The target is an Mce family protein from the bacterium Gordonia amarae, possibly just one domain of it. The site combines a helical stretch with neighboring loops and strands, and it mixes small, hydrophobic and charged side chains.

Target sequence: MLFTGNGDDDEAGRAQALAAATTGVTTMLTADPADAEGFADRVIGTSAGQRRDQLTAARDSLIDAARGLATPSTGNVIVAGLRSDPTDGDAEGSTAQALLVAEASDPELVGSTAQGDRITLSVRLLRTADGWRITGAVPVKAGS

The binder is a nanobody, which starts as: EVQLVESGGGLVQAGGSLRLSCVASGITIDKRLMAWYRQPPGNERDWVATIIGSFAMYADSVKGRFTVSRDNAKNTLYLQMNSLEPEDTATYYCWDNREKIWGQGTLVTVSS

Predicted complex (target, then binder):
Amino acid sequence: MLFTGNGDDDEAGRAQALAAATTGVTTMLTADPADAEGFADRVIGTSAGQRRDQLTAARDSLIDAARGLATPSTGNVIVAGLRSDPTDGDAEGSTAQALLVAEASDPELVGSTAQGDRITLSVRLLRTADGWRITGAVPVKAGS
Amino acid sequence: EVQLVESGGGLVQAGGSLRLSCVASGITIDKRLMAWYRQPPGNERDWVATIIGSFAMYADSVKGRFTVSRDNAKNTLYLQMNSLEPEDTATYYCWDNREKIWGQGTLVTVSS
Repeated sequence: MLFTGNGDDDEAGRAQALAAATTGVTTMLTADPADAEGFADRVIGTSAGQRRDQLTAARDSLIDAARGLATPSTGNVIVAGLRSDPTDGDAEGSTAQALLVAEASDPELVGSTAQGDRITLSVRLLRTADGWRITGAVPVKAGS
Repeated sequence: EVQLVESGGGLVQAGGSLRLSCVASGITIDKRLMAWYRQPPGNERDWVATIIGSFAMYADSVKGRFTVSRDNAKNTLYLQMNSLEPEDTATYYCWDNREKIWGQGTLVTVSS
């Protein structure tokens, strides 16, 4: 009967998950040494679950990483796609996985040494009461 | 002068374990963003793991087998490598983000 999944909620879930992944990756790659606290708080704010707890505990280290930059870092998502559909549309508790390609001036902020080159990130997401948030984000080799 | 000196590499059979050390001098490693990279023979340097304070991230190829940690009292970053595979053969490098410096590397050879 209704189980065939429905189009609007599933599409809203996919769109919102992808937007959150894009925002979160852009945030992780965009840091101004003059606003290192803002950087740390934005990275924490786009995260959920154990990742958010761990990043909150590491807040001073996030600030230190941004303050260590000689010039502001920039990041730009070129392409983003879901690797899996949300498990429960746009409902709280739904999860999704995404793959994003970004250009980054300081890719080491997410674990890569490539500068000016594209990096690929695998992102896990959770729909919280306040929207979609990142629960995991790691660089992967292209074509993996 | 700021230096990172890696050690603990060697020859090990597949399935074995090693712990690498990176001793820092000229900086205090507490709370810093630091990382391990590796360079397989004839290939480019690949990311292995990053630690930011107590937060750690791992490349998919090593997740569940490798653990990064630090001992602030010894000013030392560690990489515990378990369940080693021949594909883990590489020179392993320590990296400090703030100074943008590498250590000299320590060679790990995993034989089948």

Residues are numbered sequentially along each chain, without an antibody numbering scheme. Every structure and binding outcome here is a computational prediction, not a measurement. Each candidate makes swaps in the running best, initially the starting design. The swaps come in pairs, so neither can be judged alone.

## Candidate 1: Lys31→Thr and Leu33→Val

In the binder's CDR1, Lys31 forms a salt bridge with target Asp60, rests against target Ser61 and hydrogen-bonds to it through the backbone. Binder Leu33 lies against target Ala65. It is shortening both side chains whose consequences are considered here: predicted binding worsens, and the starting design stays.

Thr31 keeps only the backbone hydrogen bond, while Val33 meets target Ser61 instead of Ala65. Threonine has neither the reach nor the charge for a salt bridge, which plausibly explains part of the loss.

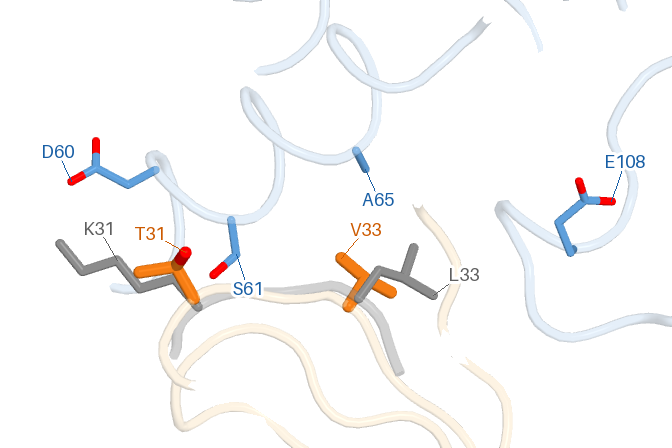
Lys31→Thr and Leu33→Val near target Asp60, Ser61 and Ala65, with old side chains gray, new ones orange and target residues blue. These views use one predicted model apiece and draw its polar contacts as dashes; the description keeps to bonds found in a majority of the models.

## Candidate 2: Trp95→Thr and Lys100→Thr

Both swaps are in CDR3, where Trp95 grazes target Glu108 and Lys100 grazes target Leu69, Asp106 and Glu108. This variant is predicted to bind far less avidly than the running best and is set aside.

No reliable binding arrangement emerges. Such light contacts hardly explain this, though the tryptophan may support the loop and the lysine may complement the acidic patch.

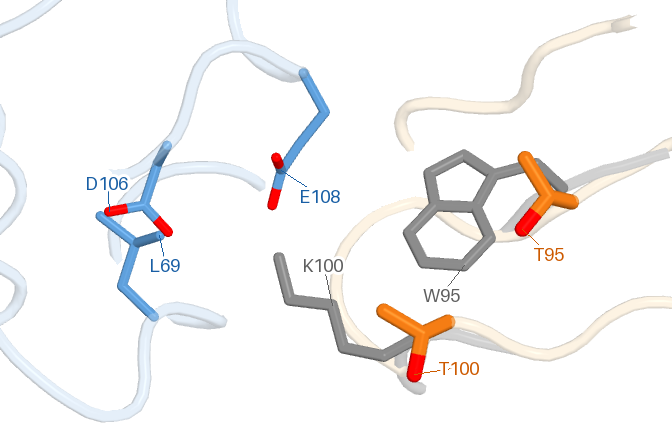
Trp95→Thr and Lys100→Thr, overlaid on the earlier pose, near target Leu69, Asp106 and Glu108.

## Candidate 3: Lys31→Thr and Arg98→Tyr

Binder Lys31 pairs with target Asp60. Arg98, in CDR3, pairs with target Asp64 and lies against it and Gly68. Our model suggests that these swaps greatly hinder recognition, so neither is kept.

The nanobody cannot be placed with confidence. Both salt-bridge partners of this acidic helix are gone at once, which may leave it poorly anchored.

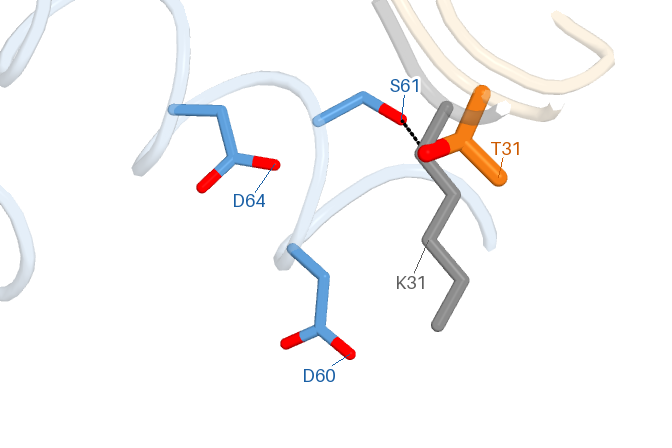
Lys31→Thr beside target Asp60, Ser61 and Asp64.

## Candidate 4: Ser54→Gln and Asn97→Tyr

Ser54, in CDR2, brushes target Ala57 and Ala58, while Asn97, in CDR3, brushes target Ala65 and Glu108. Given these swaps, predicted binding drops steeply, and the starting design remains.

Tyr97 lies against target Glu108 and hydrogen-bonds to its backbone, but the binder's new glutamine finds no steady partner. Among other shifts, the Lys31 salt bridge disappears, as do the contacts of binder Gly53 with target Ser61 and binder Phe55 with target Leu55. The local gain seems to be outweighed by a looser hold on the helix.

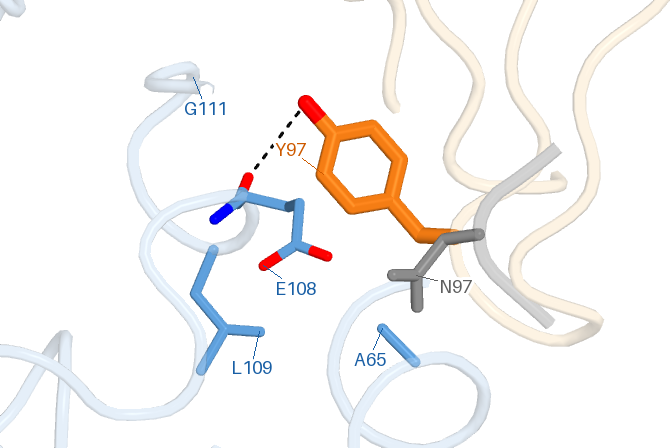
Asn97→Tyr among target Ala65, Glu108, Leu109 and Gly111.

## Candidate 5: Leu33→Trp and Arg98→His

Binder Leu33 touches target Ala65, and binder Arg98 touches target Asp64 and Gly68. The consequence of putting rings at both positions is much poorer predicted binding, and the pair is discarded.

The model finds no convincing pose. Tryptophan may crowd the helix, while histidine, short and mostly neutral, probably cannot replace the arginine's salt bridge.

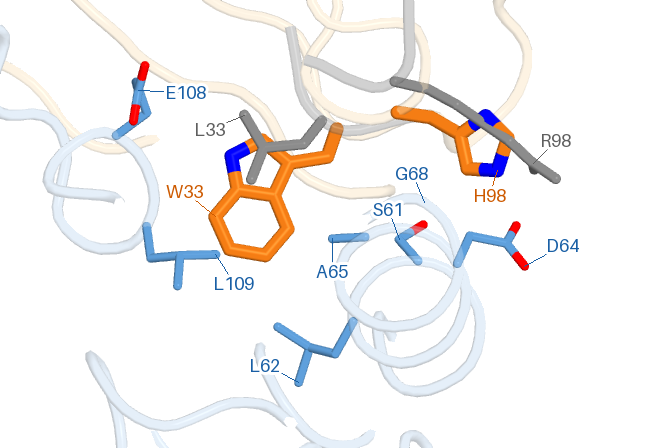
Leu33→Trp and Arg98→His near target Asp64, Ala65, Gly68 and Leu109.

## Candidate 6: Ile52→Phe and Phe55→His

In CDR2, Ile52 sits against target Ser61 and Leu62, and Phe55 against target Gln54 and Leu55. The variant is expected to bind far less avidly, so the running best is unchanged.

Its position on the target is uncertain. A plausible reading is that one swap adds bulk to a snug contact while the other puts a polar ring beside a leucine.

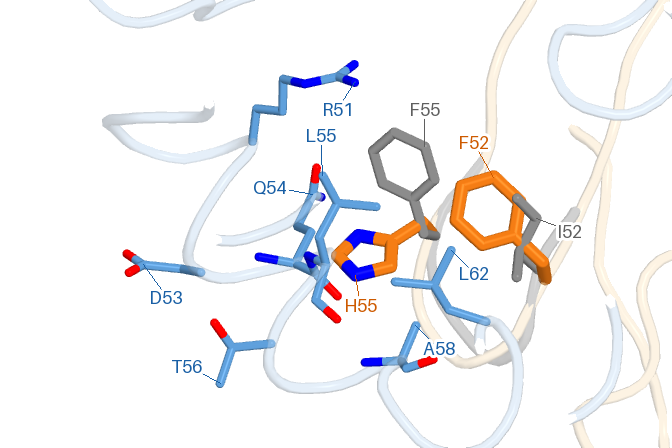
Ile52→Phe and Phe55→His, overlaid on the earlier pose, near target Gln54, Leu55, Ala58 and Leu62.

## Candidate 7: Lys31→Arg and Ser54→Thr

Binder Lys31 engages target Asp60 and Ser61, while binder Ser54 skims target Ala57 and Ala58. Our model suggests that these conservative swaps enhance recognition, and the candidate becomes the running best.

Arg31 keeps the contacts with target Ser61 but forms its salt bridge with Asp64, which binder Arg98 gives up. Thr54 still only skims the helix. Arginine's long reach and broad charged tip may suit this surface, although a contribution from the threonine cannot be excluded.

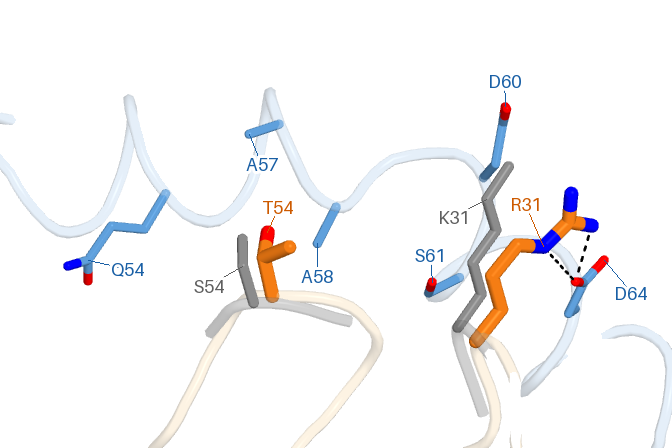
Lys31→Arg and Ser54→Thr along target Ala57, Ala58, Asp60, Ser61 and Asp64.

## Candidate 8: Leu33→Trp and Phe55→Val

Binder Leu33 now touches target Ala65 and Leu109, and binder Phe55 still covers target Gln54 and Leu55. With these swaps, modelled binding falls sharply, and candidate 7 stays.

Trp33 touches the same residues as the leucine did. Val55 meets target Gln54 and Ala58 but misses Leu55, and binder Arg31 no longer rests against target Ser61. Valine is probably too small to stand in for the ring, and tryptophan's bulk brings no new partner.

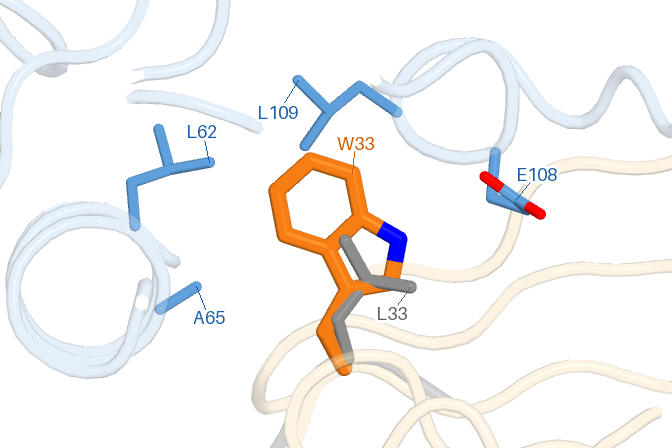
Leu33→Trp among target Leu62, Ala65, Glu108 and Leu109.

## Candidate 9: Phe55→Met and Asn97→Pro

Binder Phe55 rests on target Gln54 and Leu55, while binder Asn97 lightly touches target Glu108 and Leu109. Here the predicted consequence is much weaker binding, and neither swap is retained.

No dependable complex is modelled. Methionine lacks the ring's flat, rigid face, and proline may distort CDR3 by restricting its backbone.

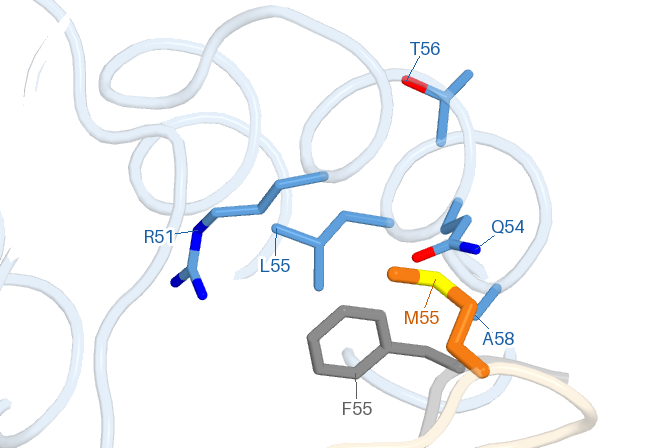
Phe55→Met, overlaid on the earlier pose, near target Arg51, Gln54, Leu55 and Ala58.

## Candidate 10: Thr50→Lys and Thr54→Arg

These CDR2 threonines make only glancing contacts, Thr50 with target Gly111 and Thr54 with target Gln54, Ala57 and Ala58. The variant is expected to bind far less avidly and is dropped.

The prediction settles on no clear pose. Both swaps bring long, charged side chains to largely uncharged spots, where there may be neither room nor a well-placed partner.

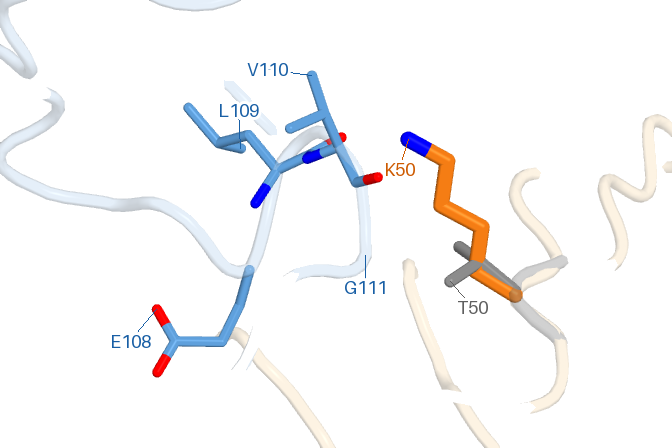
Thr50→Lys, overlaid on the earlier pose, near target Glu108, Leu109, Val110 and Gly111.

## Candidate 11: Phe55→Leu and Tyr58→Phe

In CDR2, Phe55 contacts target Gln54 and Leu55, and Tyr58 just reaches target Val138. Our model suggests that these swaps strongly hinder recognition, leaving candidate 7 in place.

The binder's new leucine keeps target Gln54 but loses target Leu55, and Phe58 has no lasting contact. Binder Leu33 and Met57 also lose their hold on target Leu109 and Val110, respectively. Hydrophobicity alone appears insufficient at binder position 55, where size and shape probably matter too.

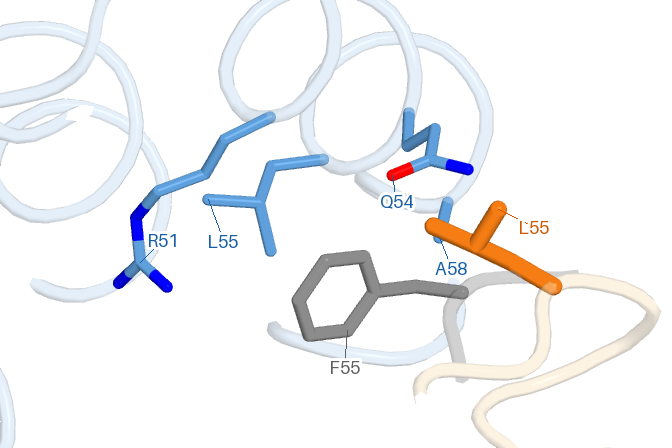
Phe55→Leu beside target Arg51, Gln54, Leu55 and Ala58.

## Candidate 12: Thr50→Asn and Asn97→His

Binder Thr50 grazes target Gly111, and binder Asn97 grazes target Glu108 and Leu109. Given these swaps, predicted binding rises, and both enter the running best.

His97 hydrogen-bonds to target Asp106 and nestles against Asp106, Glu108 and Leu109. Asn50 lightly touches the target from Glu108 to Gly111. Binder Leu33 loses target Ala65 and binder Met57 loses target Val110, but a ring filling this patch may more than compensate. A ring is no guarantee, however, as the tyrosine in candidate 4 shows.

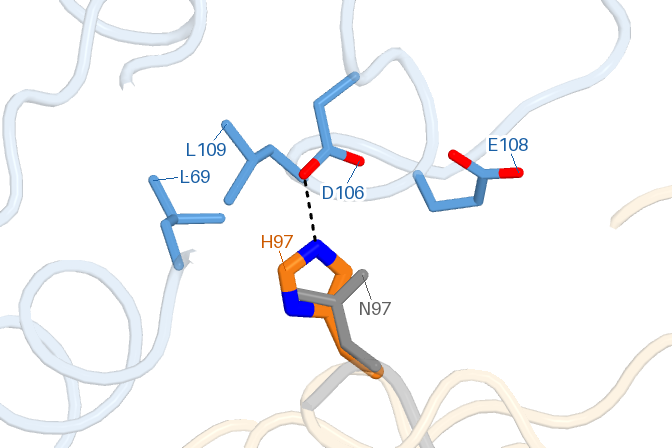
Asn97→His among target Leu69, Asp106, Glu108 and Leu109.

## Candidate 13: Asn50→Leu and Ile52→Phe

Binder Asn50 skirts the target from Glu108 to Gly111, while binder Ile52 contacts target Ser61 and Leu62. The modelled consequence of these larger hydrophobic residues is weaker binding, so candidate 12 stays.

Leu50 rests on target Val110, and Phe52 adds target Leu55 and Ala58 to the isoleucine's partners. These contacts do not explain the decline, a reminder that touching more need not mean fitting better.

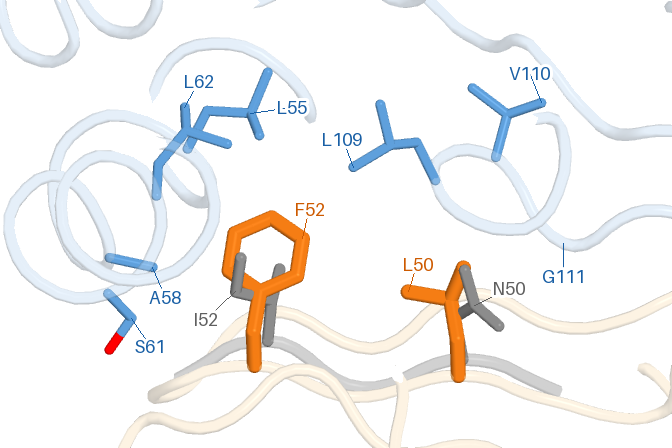
Asn50→Leu and Ile52→Phe near target Leu55, Ala58, Ser61, Leu62 and Val110.

## Candidate 14: His97→Phe and Arg98→Leu

Binder His97 sits against target Asp106, Glu108 and Leu109, with a hydrogen bond to Asp106. Binder Arg98 rests only on target Gly68. This variant is predicted to bind more avidly, and it becomes the running best.

Phe97 gives up the hydrogen bond but keeps those neighbors and adds target Leu69. Leu98 covers target Ala65, Gly68 and Leu69, so the pair appears to build a hydrophobic cluster. Arg98 may be dispensable now that binder Arg31 pairs with target Asp64, unlike in candidates 3 and 5, which also put different residues in its place.

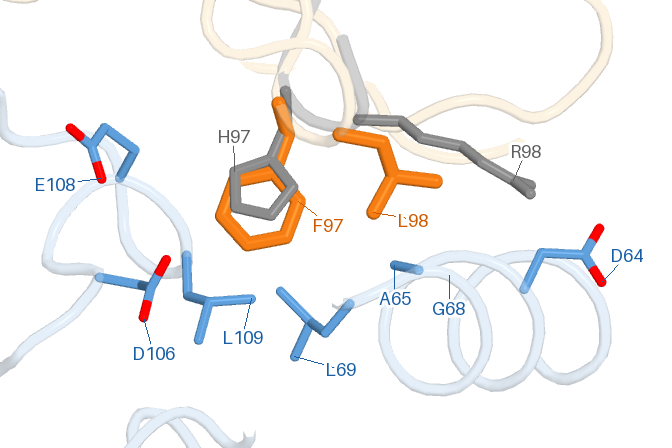
His97→Phe and Arg98→Leu among target Ala65, Gly68, Leu69, Asp106, Glu108 and Leu109.

## Candidate 15: Gly53→Ala and Phe97→Thr

Gly53, in CDR2, makes a backbone hydrogen bond to target Ser61. Binder Phe97 lies among target Leu69, Asp106, Glu108 and Leu109. Our model suggests that these swaps severely hinder recognition, and they are not adopted.

No trustworthy pose results. Threonine probably leaves the ring's space unfilled, and even alanine's methyl group could disturb the glycine's close approach to the helix.

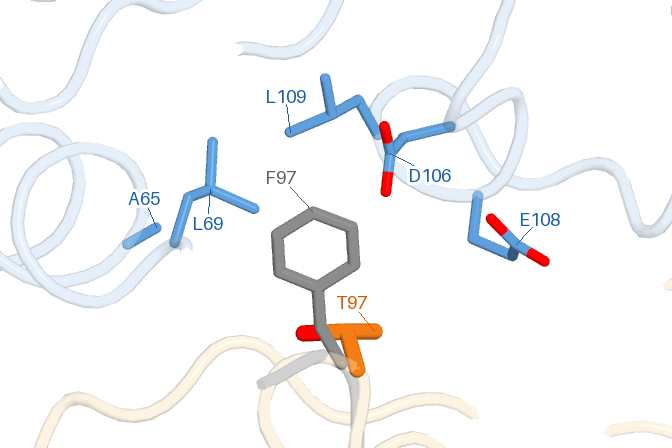
Phe97→Thr, overlaid on the earlier pose, near target Leu69, Asp106, Glu108 and Leu109.

## Candidate 16: Arg31→Ile and Phe55→Ile

Binder Arg31 bonds with target Ser61 and Asp64, and binder Phe55 lies on target Gln54 and Leu55. With isoleucine at both positions, predicted binding drops steeply, and the running best holds.

The binding geometry is left unresolved. Losing a salt bridge and an aromatic contact together probably weakens the modelled grip along the helix.

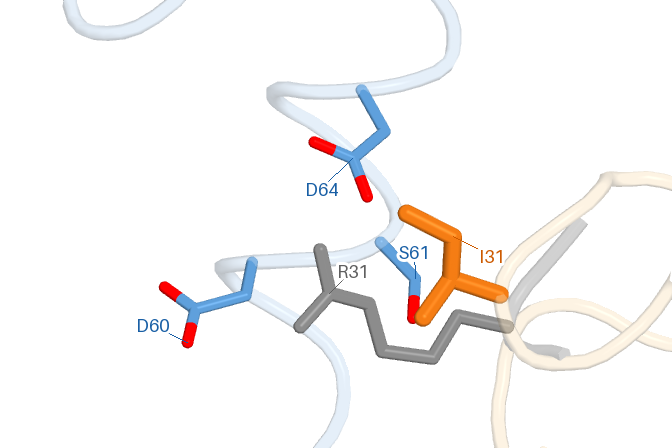
Arg31→Ile, overlaid on the earlier pose, near target Asp60, Ser61 and Asp64.

## What the target asks of a binder

Candidate 14 is the best overall, with a confidently modelled interface and predicted binding far better than at the start. It carries Lys31→Arg, Thr50→Asn, Ser54→Thr, Asn97→Phe and Arg98→Leu.

Final sequence: EVQLVESGGGLVQAGGSLRLSCVASGITIDRRLMAWYRQPPGNERDWVANIIGTFAMYADSVKGRFTVSRDNAKNTLYLQMNSLEPEDTATYYCWDFLEKIWGQGTLVTVSS

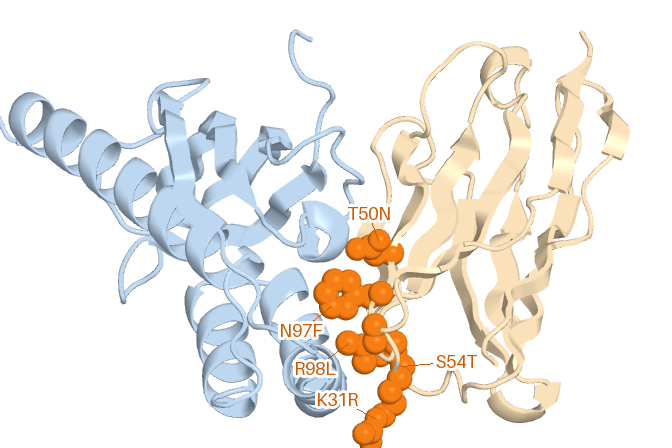
The final complex, with the target pale blue, the binder pale orange and side chains that differ from the start as orange spheres.

Along the helix, the predictions favor a long, positive side chain at binder position 31, with arginine reaching target Asp64. They also favor keeping binder Ile52 against target Ser61 and Leu62, Gly53 close to target Ser61, and Phe55 over target Gln54 and Leu55. Every candidate that replaces Phe55 fares much worse, though always alongside another swap.

In CDR3, they favor phenylalanine at 97 and leucine at 98 around target Leu69. Binder Leu33 rests on target Leu109, Trp95 rests on target Glu108, and Lys100 forms a salt bridge with target Asp106. The framework contributes too, though no swap tests it: Tyr37 meets target Thr113, Asp46 pairs with target Lys141, and Trp47 contacts target Gly111, Val138 and Pro139. Binder Lys63 remains near target Arg124, a possible repulsion.

Within the limits of paired swaps, the predictions favor modest polar residues at binder positions 50 and 54. They argue against long side chains there, uncharged residues at 31, extra bulk at 33, 52 or 53, and proline or threonine at 97.